Designing a minibinder against LolB

A proline in a loop beside a run of β-strands is the landmark of this site on LolB, an outer-membrane lipoprotein from Methylophilaceae. The strands mix small and hydrophobic side chains with arginines and lysine, and the binder is a helical protein of 65 residues. All structures and outcomes here are model predictions, and experiments might show different effects on binding.

Target sequence: MSQARFTLALTLGLALLSGCTTLPVTPVASSSAPASVYAEHLAKQAQLSDFHLQGRIAVQNGQRGFSARSDWQHAGVTDQISLYSPLGSQVAEIAADPSQVSLRTQDGKLYQAADAESLTEQTLGWRLPLRGLSDWVLGRPADSAVTLSRWDDMGRLLQLQQDGWDIVYSEYLQVDGYQLPQRITLRNAQLTIKLISSQWKISPQNTGITP

Starting binder: DEEEEEEEMKEAYKLAKELLKEVKNEEDMNKIYKKYFDGMDEGEEIIFDILQAFQYLFYLKFYKQ

Structure prediction before any mutation:
């Protein structure tokens, strides 16, 4: 028993030494878990698809900012996002499917575009990366190429670089046995988005059903 | 919780009103917003609520005619 545990520790030590040969100042403490732990975590997060997320979004483009409370319902290939004033009145509603995105303002005006980035830039002044965001808020990469990922000792994402975004995960919470991001910062060259997740409702697909 | 959110928003409005006293135009508002936004990475949820209330009060004061 003790020899098997000692052998396992030596194997982990060799992996850490390989990491230390790359750079003088490395945040090695953040990557104490093997990639297999990360892969197991991602496999668990892949069970999540539909969700209802209530939270807060704040955006800064260097000159202007935008803040709202949000209510986001993601179901299949569709998204419904409602944005609220501090007094609780709805200031915008975004509806998206694979063919188009629409936004309705408080005064009843309707705007439409092929994608959420162009629509939100036109109407709100900043680009919402909705296509990737539905995966990123669940603590997992989207389907495109990943240029950097870092995770904690539970395999939960700490940092992800994908689609031109640098995404930092600073807090997690537990919902129905899943670890979900509570605080996310997304940055690109022009924009910083900060998200706070307040309440989740999730529908895991793999609930003990036979294959 | 509704009661807890009301208390948080009440405190956020109080500070947002104080910040708004130093605002003469949109440029002033944007500078203050950016200052508090940049601190939010280690800040509490209250900072987010302050920013939201601050922008809302700015809109009411300078946009409403």
């Amino acid at each position: 028993m003790s020899q098997a545990r000692f052998t396992l520790a030596l194997t982990l030590g060799l992996a850490l030494l390989s990491g230390c040969t790359t750079l003088p100042v490395t945040p090695v403490a953040s990557s104490s878990a093997p990639a297999s732990v990360y892969a197991e975590h991602l496999a668990k997060q892949a069970q999540l698809s539909d969700f209802h997320l209530q939270g807060r979004i704040a955006v800064q483009n260097g000159q202007r900012g935008f803040s709202a409370r949000s209510d986001w319902q993601h179901a299949g290939v569709t998204d419904q996002i409602s944005l609220y004033s501090p007094l609780g009145s709805q200031v915008a509603e975004i509806a998206a499917d694979p063919s188009q995105v629409s936004l309705r303002t408080q005064d009843g005006k309707l705007y439409q575009a092929a994608d959420a980035e162009s629509l939100t830039e036109q109407t709100l002044g900043w680009r919402l990366p909705l296509r990737g965001l539905s995966d990123w808020v669940l603590g997992r990469p989207a389907d495109s190429a990943v240029t950097l990922s870092r995770w904690d000792d539970m395999g939960r994402l700490l940092q992800l670089q994908q689609d031109g975004w640098d995404i930092v995960y600073s807090e997690y919470l537990q919902v129905d046995g899943y670890q979900l991001p509570q605080r996310i910062t997304l940055r690109n060259a022009q924009l910083t988005i900060k998200l706070i997740s307040s309440q989740w409702k999730i529908s895991p697909q793999n609930t003990g059903i036979t294959p | 919780d509704e009661e807890e959110e009301e208390e948080e928003m009440k405190e956020a409005y109080k500070l947002a009103k104080e910040l708004l006293k130093e605002v003469k135009n949109e440029e002033d508002m944007n500078k203050i917003y950016k200052k508090y936004f940049d601190g939010m990475d280690e800040g509490e949820e209250i900072i987010f609520d302050i920013l939201q209330a601050f922008q809302y009060l700015f809109y009411l004061k300078f946009y409403k005619q």

At the start, binder helix 1 meets that proline, target P86, while helices 2 and 3 lie across the strands. Each step makes replacements in the parent sequence, the best design up to that point, and is compared with it.

With E5D installed, the design is predicted to be an equivalent binder. Binder E5, in helix 1, only grazes target R69, and the shorter aspartate holds no lasting contact. There seems to be little to lose here, and the parent sequence stays.

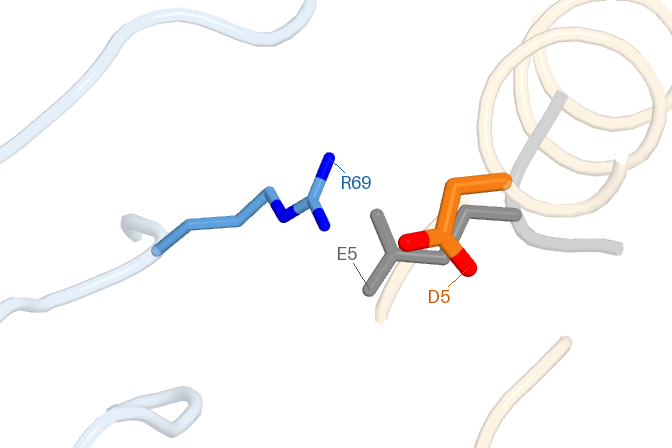
E5D near target R69, with the old side chain gray, the new one orange and target residues blue. Dashes in these pictures mark polar contacts in a single prediction; a bond that most other predictions lack is treated as absent in the text.

If the binder is edited by D38K and D41W, it is expected to bind far less strongly. In helix 2, D38 lies at the fringe of target K194, and D41 forms salt bridges with target R187 and K194. The variant cannot be placed reliably and is dropped. Removing both acids and adding a lysine plausibly suits this basic patch poorly, though the tryptophan's bulk could also matter, and the two effects cannot be separated.

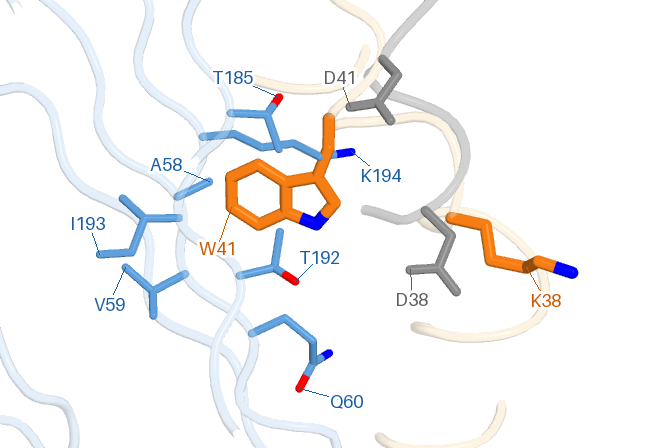
D38K and D41W laid onto the parent's pose, near target A58, Q60, T192 and K194.

In the presence of D49E, modelled binding appears unaffected. Either acid at this helix 3 position forms salt bridges with target R56 and R69, probably because the flexible arginines accommodate the extra methylene. Binder M40 gains packing on target A58, and binder F48 on target S67, without evident benefit. D49 is retained.

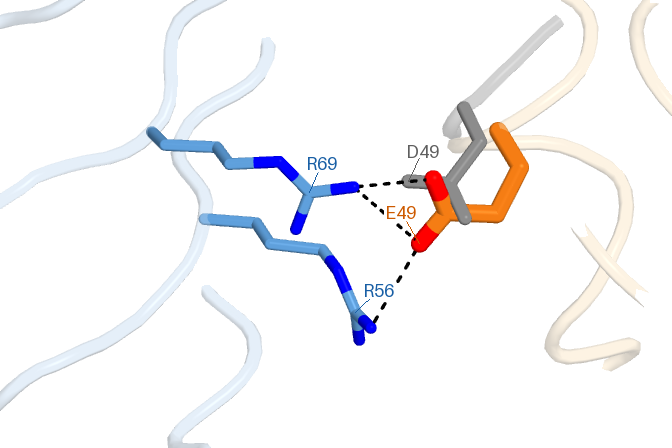
D49E beside target R56 and R69.

The predicted consequence of Q55F is weakened binding. Binder Q55, in helix 3, hydrogen-bonds to the backbone of target G65 and S67. Phenylalanine packs against target F66 instead, and binder N30 loses its packing on target R64. Exposed strand backbone offers polar groups that an amide can satisfy and a phenyl ring cannot, which likely explains the loss. Q55 stays.

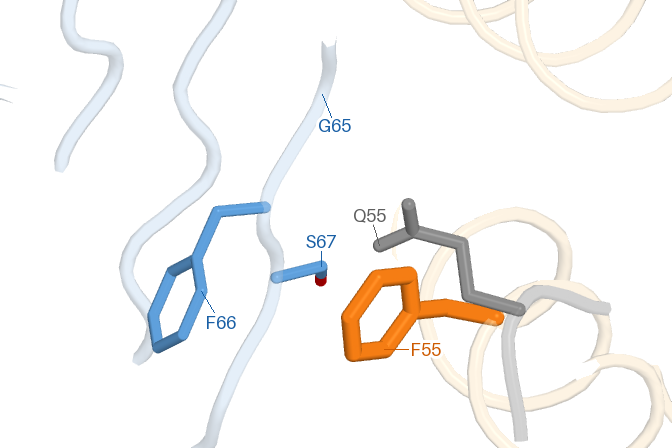
Q55F beside target G65, F66 and S67.

With F37E installed, the design is predicted to be a far inferior binder. F37, in helix 2, spreads over target A58, V59, Q60, T192 and K194, and its backbone hydrogen-bonds to K194. The glutamate variant yields no dependable pose and is set aside. Despite the nearby lysine, this spot apparently needs a broad nonpolar side chain more than a complementary charge.

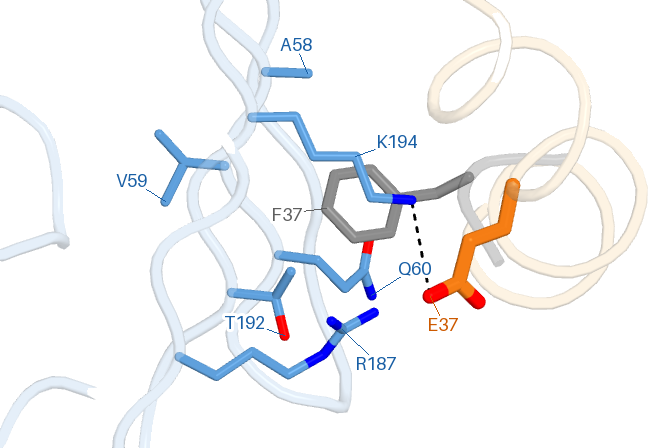
F37E among target A58, V59, Q60, T192 and K194.

If the binder is edited by M9L, it is expected to bind about as strongly. M9, in helix 1, rests on target P86, which the shorter, branched leucine only brushes. That contact seems to contribute little in this parent, which remains unchanged.

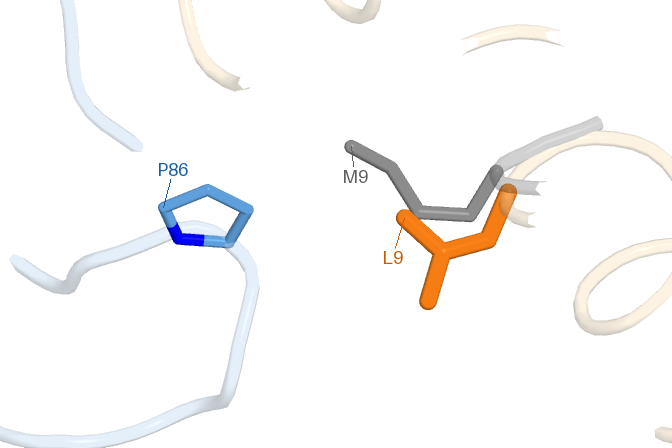
M9L near target P86, with the old binder laid onto the new pose.

In the presence of L51T, computed binding appears essentially unaffected. Both leucine and threonine at this helix 3 position make only glancing contact with target S67. The pose shifts: binder M40 picks up packing on target A58 and a backbone hydrogen bond to target R183, while binder N30 stops packing on target R64. These changes may offset one another, and L51 is kept.

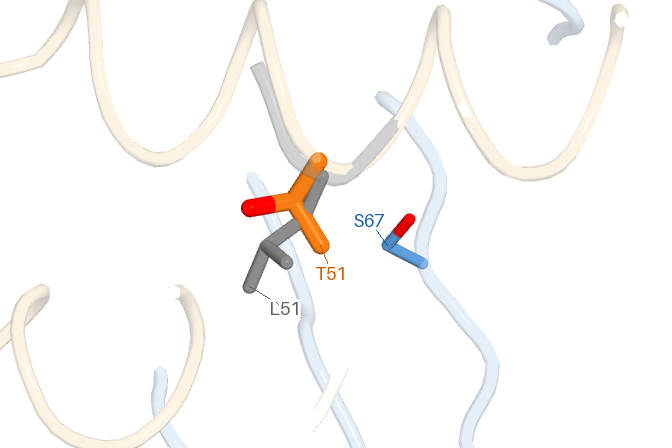
L51T beside target S67.

The predicted consequence of Q52I is strengthened binding. Binder Q52, in helix 3, packs on target S67, A68 and P86 and hydrogen-bonds to the backbone of target Y84. Isoleucine gives up that bond but keeps the packing and extends it to target R56 and R69. Elsewhere, binder F48 gains target L195 and binder Q55 gains target F66, while binder K34 loses target Q60. A branched hydrophobe may fit better among the proline, the alanine and the arginines' aliphatic stems. This variant becomes the parent sequence.

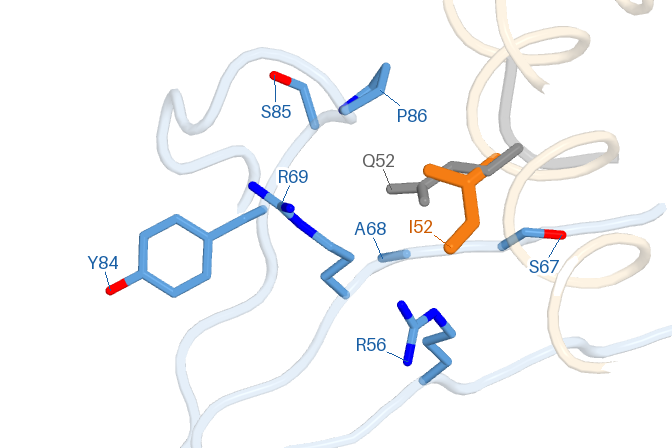
Q52I among target R56, S67, A68, R69, Y84 and P86.

With I52G and A53M installed, the design is predicted to be an equivalent binder. Glycine surrenders most of the isoleucine's packing, staying only loosely near target S67 and P86. Next door, A53 packs on target P86, and methionine also reaches target L87. Binder D49 gains a salt bridge with target R69, while Q55 loses its hydrogen bond to the target S67 backbone. Added loop coverage may compensate for the missing isoleucine, but neither replacement is tested alone. The parent sequence stands.

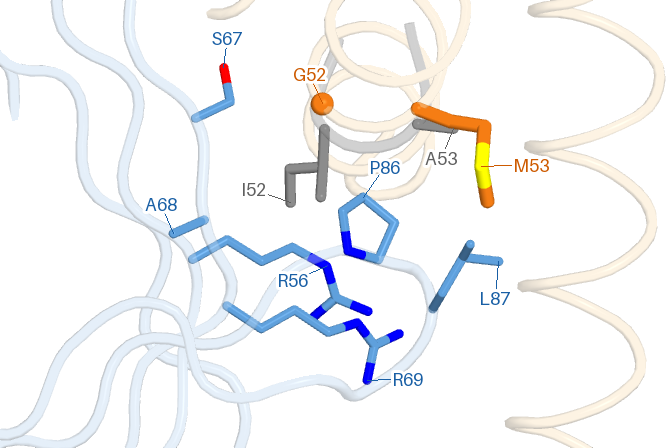
I52G and A53M near target S67, A68, P86 and L87.

If the binder is edited by F48W and L51W, it is expected to bind far less strongly. F48, in helix 3, lies against target R56, A58, K194, L195 and I196, whereas L51 scarcely meets target S67. No trustworthy pose emerges for the variant, which is discarded. Two indoles a helical turn apart may be too bulky for the helix to settle on the sheet, although either could be responsible.

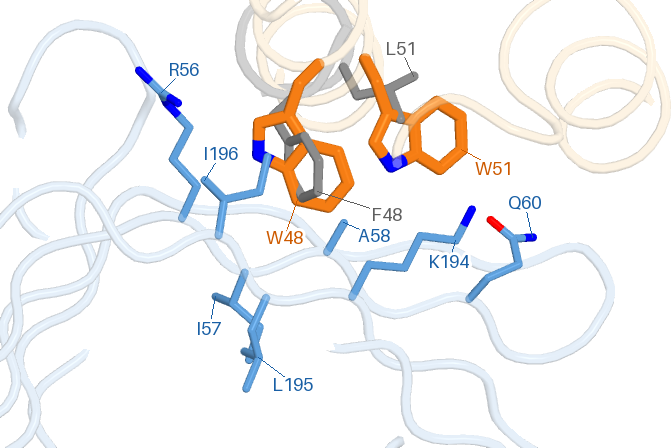
F48W and L51W near target R56, A58, K194 and I196.

In the presence of Y33F and F48I, modelled binding appears enhanced. Y33, in helix 2, packs on target G65 and hydrogen-bonds to target S67 and the backbone of target V59 and F66. Phenylalanine forgoes those bonds and lies along G65, F66 and S67. At binder position 48, isoleucine keeps target R56, A58 and I196, trading K194 and L195 for I57. Binder M9 also gains target R69, and K34 regains target Q60. Closer nonpolar packing may outweigh the lost hydrogen bonds, but the credit belongs to the pair. Both replacements are carried forward.

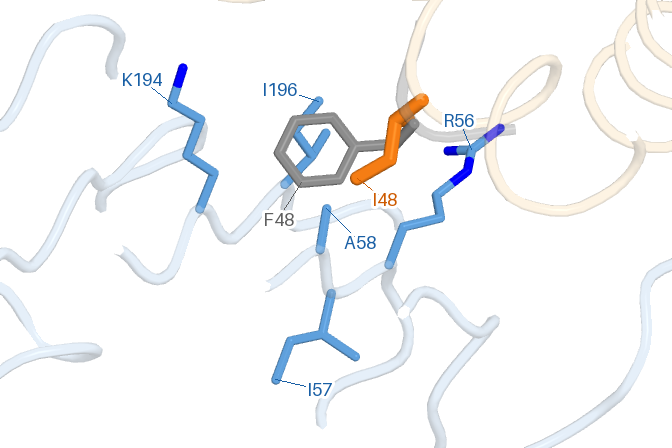
F48I near target R56, I57, A58 and I196, with the old binder laid onto the new pose.

The predicted consequence of E8M is strengthened binding. Neither residue at this helix 1 position stays in touch with the target, so direct contacts do not explain the gain. Binder E5 does acquire a salt bridge with target R56. Removing a charge from this very acidic stretch might steady or reposition the helix, though that is conjecture. M8 joins the parent sequence.

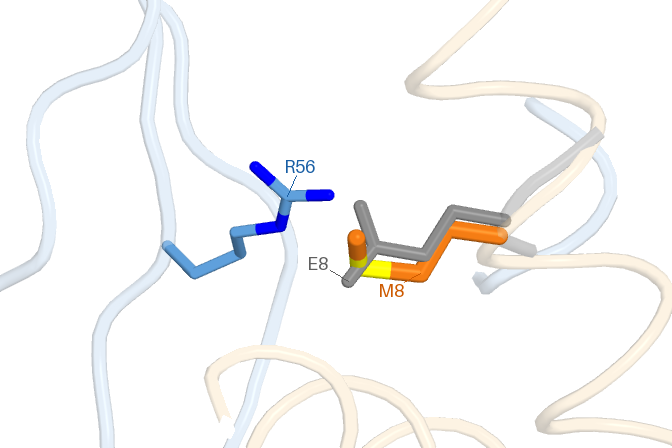
E8M shown with target R56.

With Y56F installed, the design is predicted to be an equivalent binder. Both rings at this helix 3 position pack on target S85, P86 and L87, suggesting that the loop needs no hydroxyl from its partner. Y56 remains.

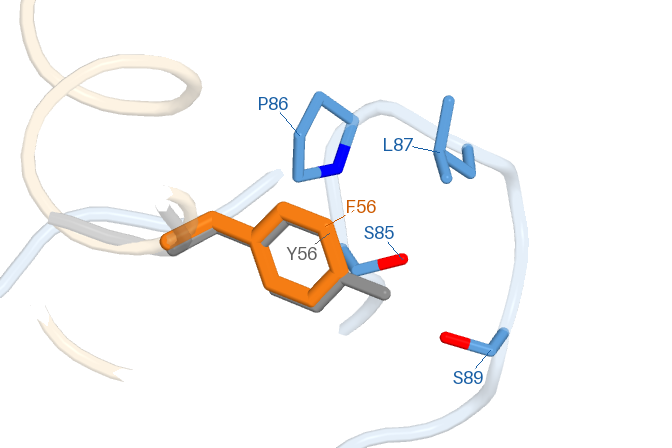
Y56F against target S85, P86 and L87.

If the binder is edited by I48Y, it is expected to bind about as strongly. Tyrosine keeps target R56, A58 and I196 and swaps I57 for K194 and L195, much like the earlier phenylalanine. Binder E5 gains a salt bridge and a backbone hydrogen bond with target R69 but loses its hydrogen bond to target S198. Position 48 thus seems to accept either a branched chain or a single ring, and I48 stays.

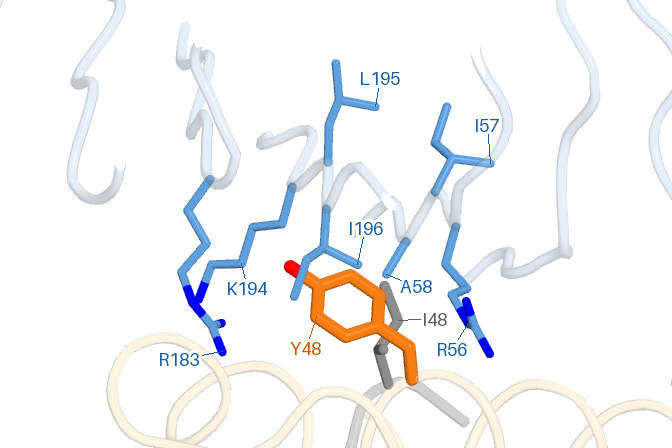
I48Y near target R56, A58, K194, L195 and I196.

In the presence of M9L and M40A, computed binding appears diminished. Leucine at binder position 9 keeps target R69 but loses P86, and binder Y13 also leaves target P86 and L87. M40, in helix 2, packs on target K194 and makes a backbone hydrogen bond to target R183, whereas alanine merely skims K194. New contacts, including a salt bridge from binder E45 to target R56, do not compensate. The earlier neutrality of M9L points toward M40A, but the parent has since changed and helix 1 loosens its hold on the loop, so the cause is uncertain. Neither replacement is kept.

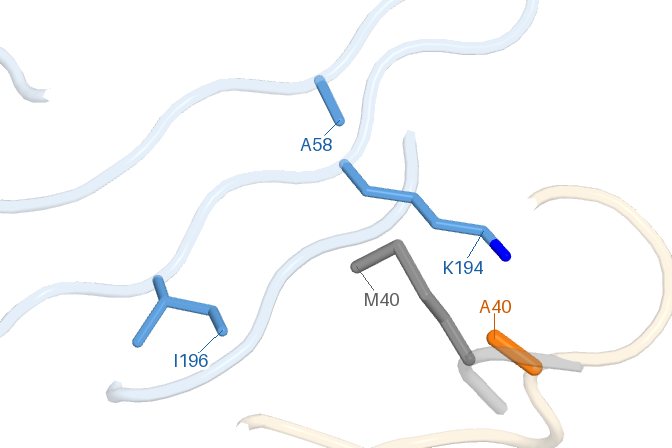
M40A near target A58, K194 and I196.

The best design overall carries E8M, Y33F, F48I and Q52I. It is predicted to bind far better than the starting binder, with a confidently modelled interface.

Final binder: DEEEEEEMMKEAYKLAKELLKEVKNEEDMNKIFKKYFDGMDEGEEIIIDILIAFQYLFYLKFYKQ

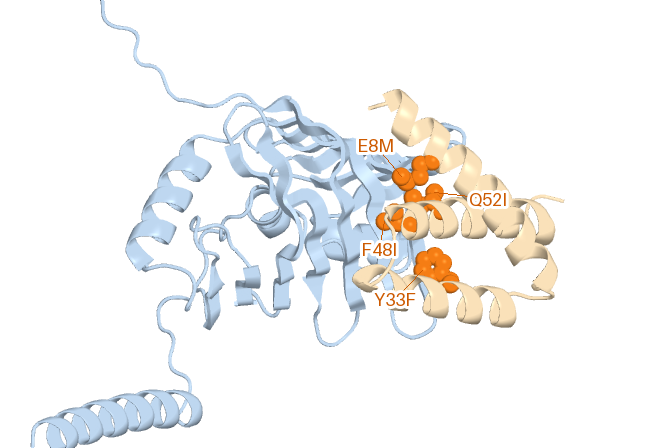
The whole final complex, with the target pale blue, the binder pale orange and side chains that differ from the start as orange spheres.

The predictions favor nonpolar cover across this target's strands. That means phenylalanine at binder position 37 over target A58 and T192, isoleucine or tyrosine at 48 over target A58 and I196, and isoleucine at 52 between the strands and target P86. Phenylalanine at 33 is favored together with I48. Either tyrosine or phenylalanine at binder position 56 suits the target's proline loop, and the methionines at 8, 9 and 40 are worth keeping, though their individual roles are less clear.

The predictions also favor specific polar partners: glutamine at binder position 55 for the target's strand backbone, either acid at 49 for target R56, and probably aspartate at 41 for target K194. They argue against glutamate at 37, phenylalanine at 55, tryptophans at both 48 and 51, and trading the acids at 38 and 41 for positive charge and bulk.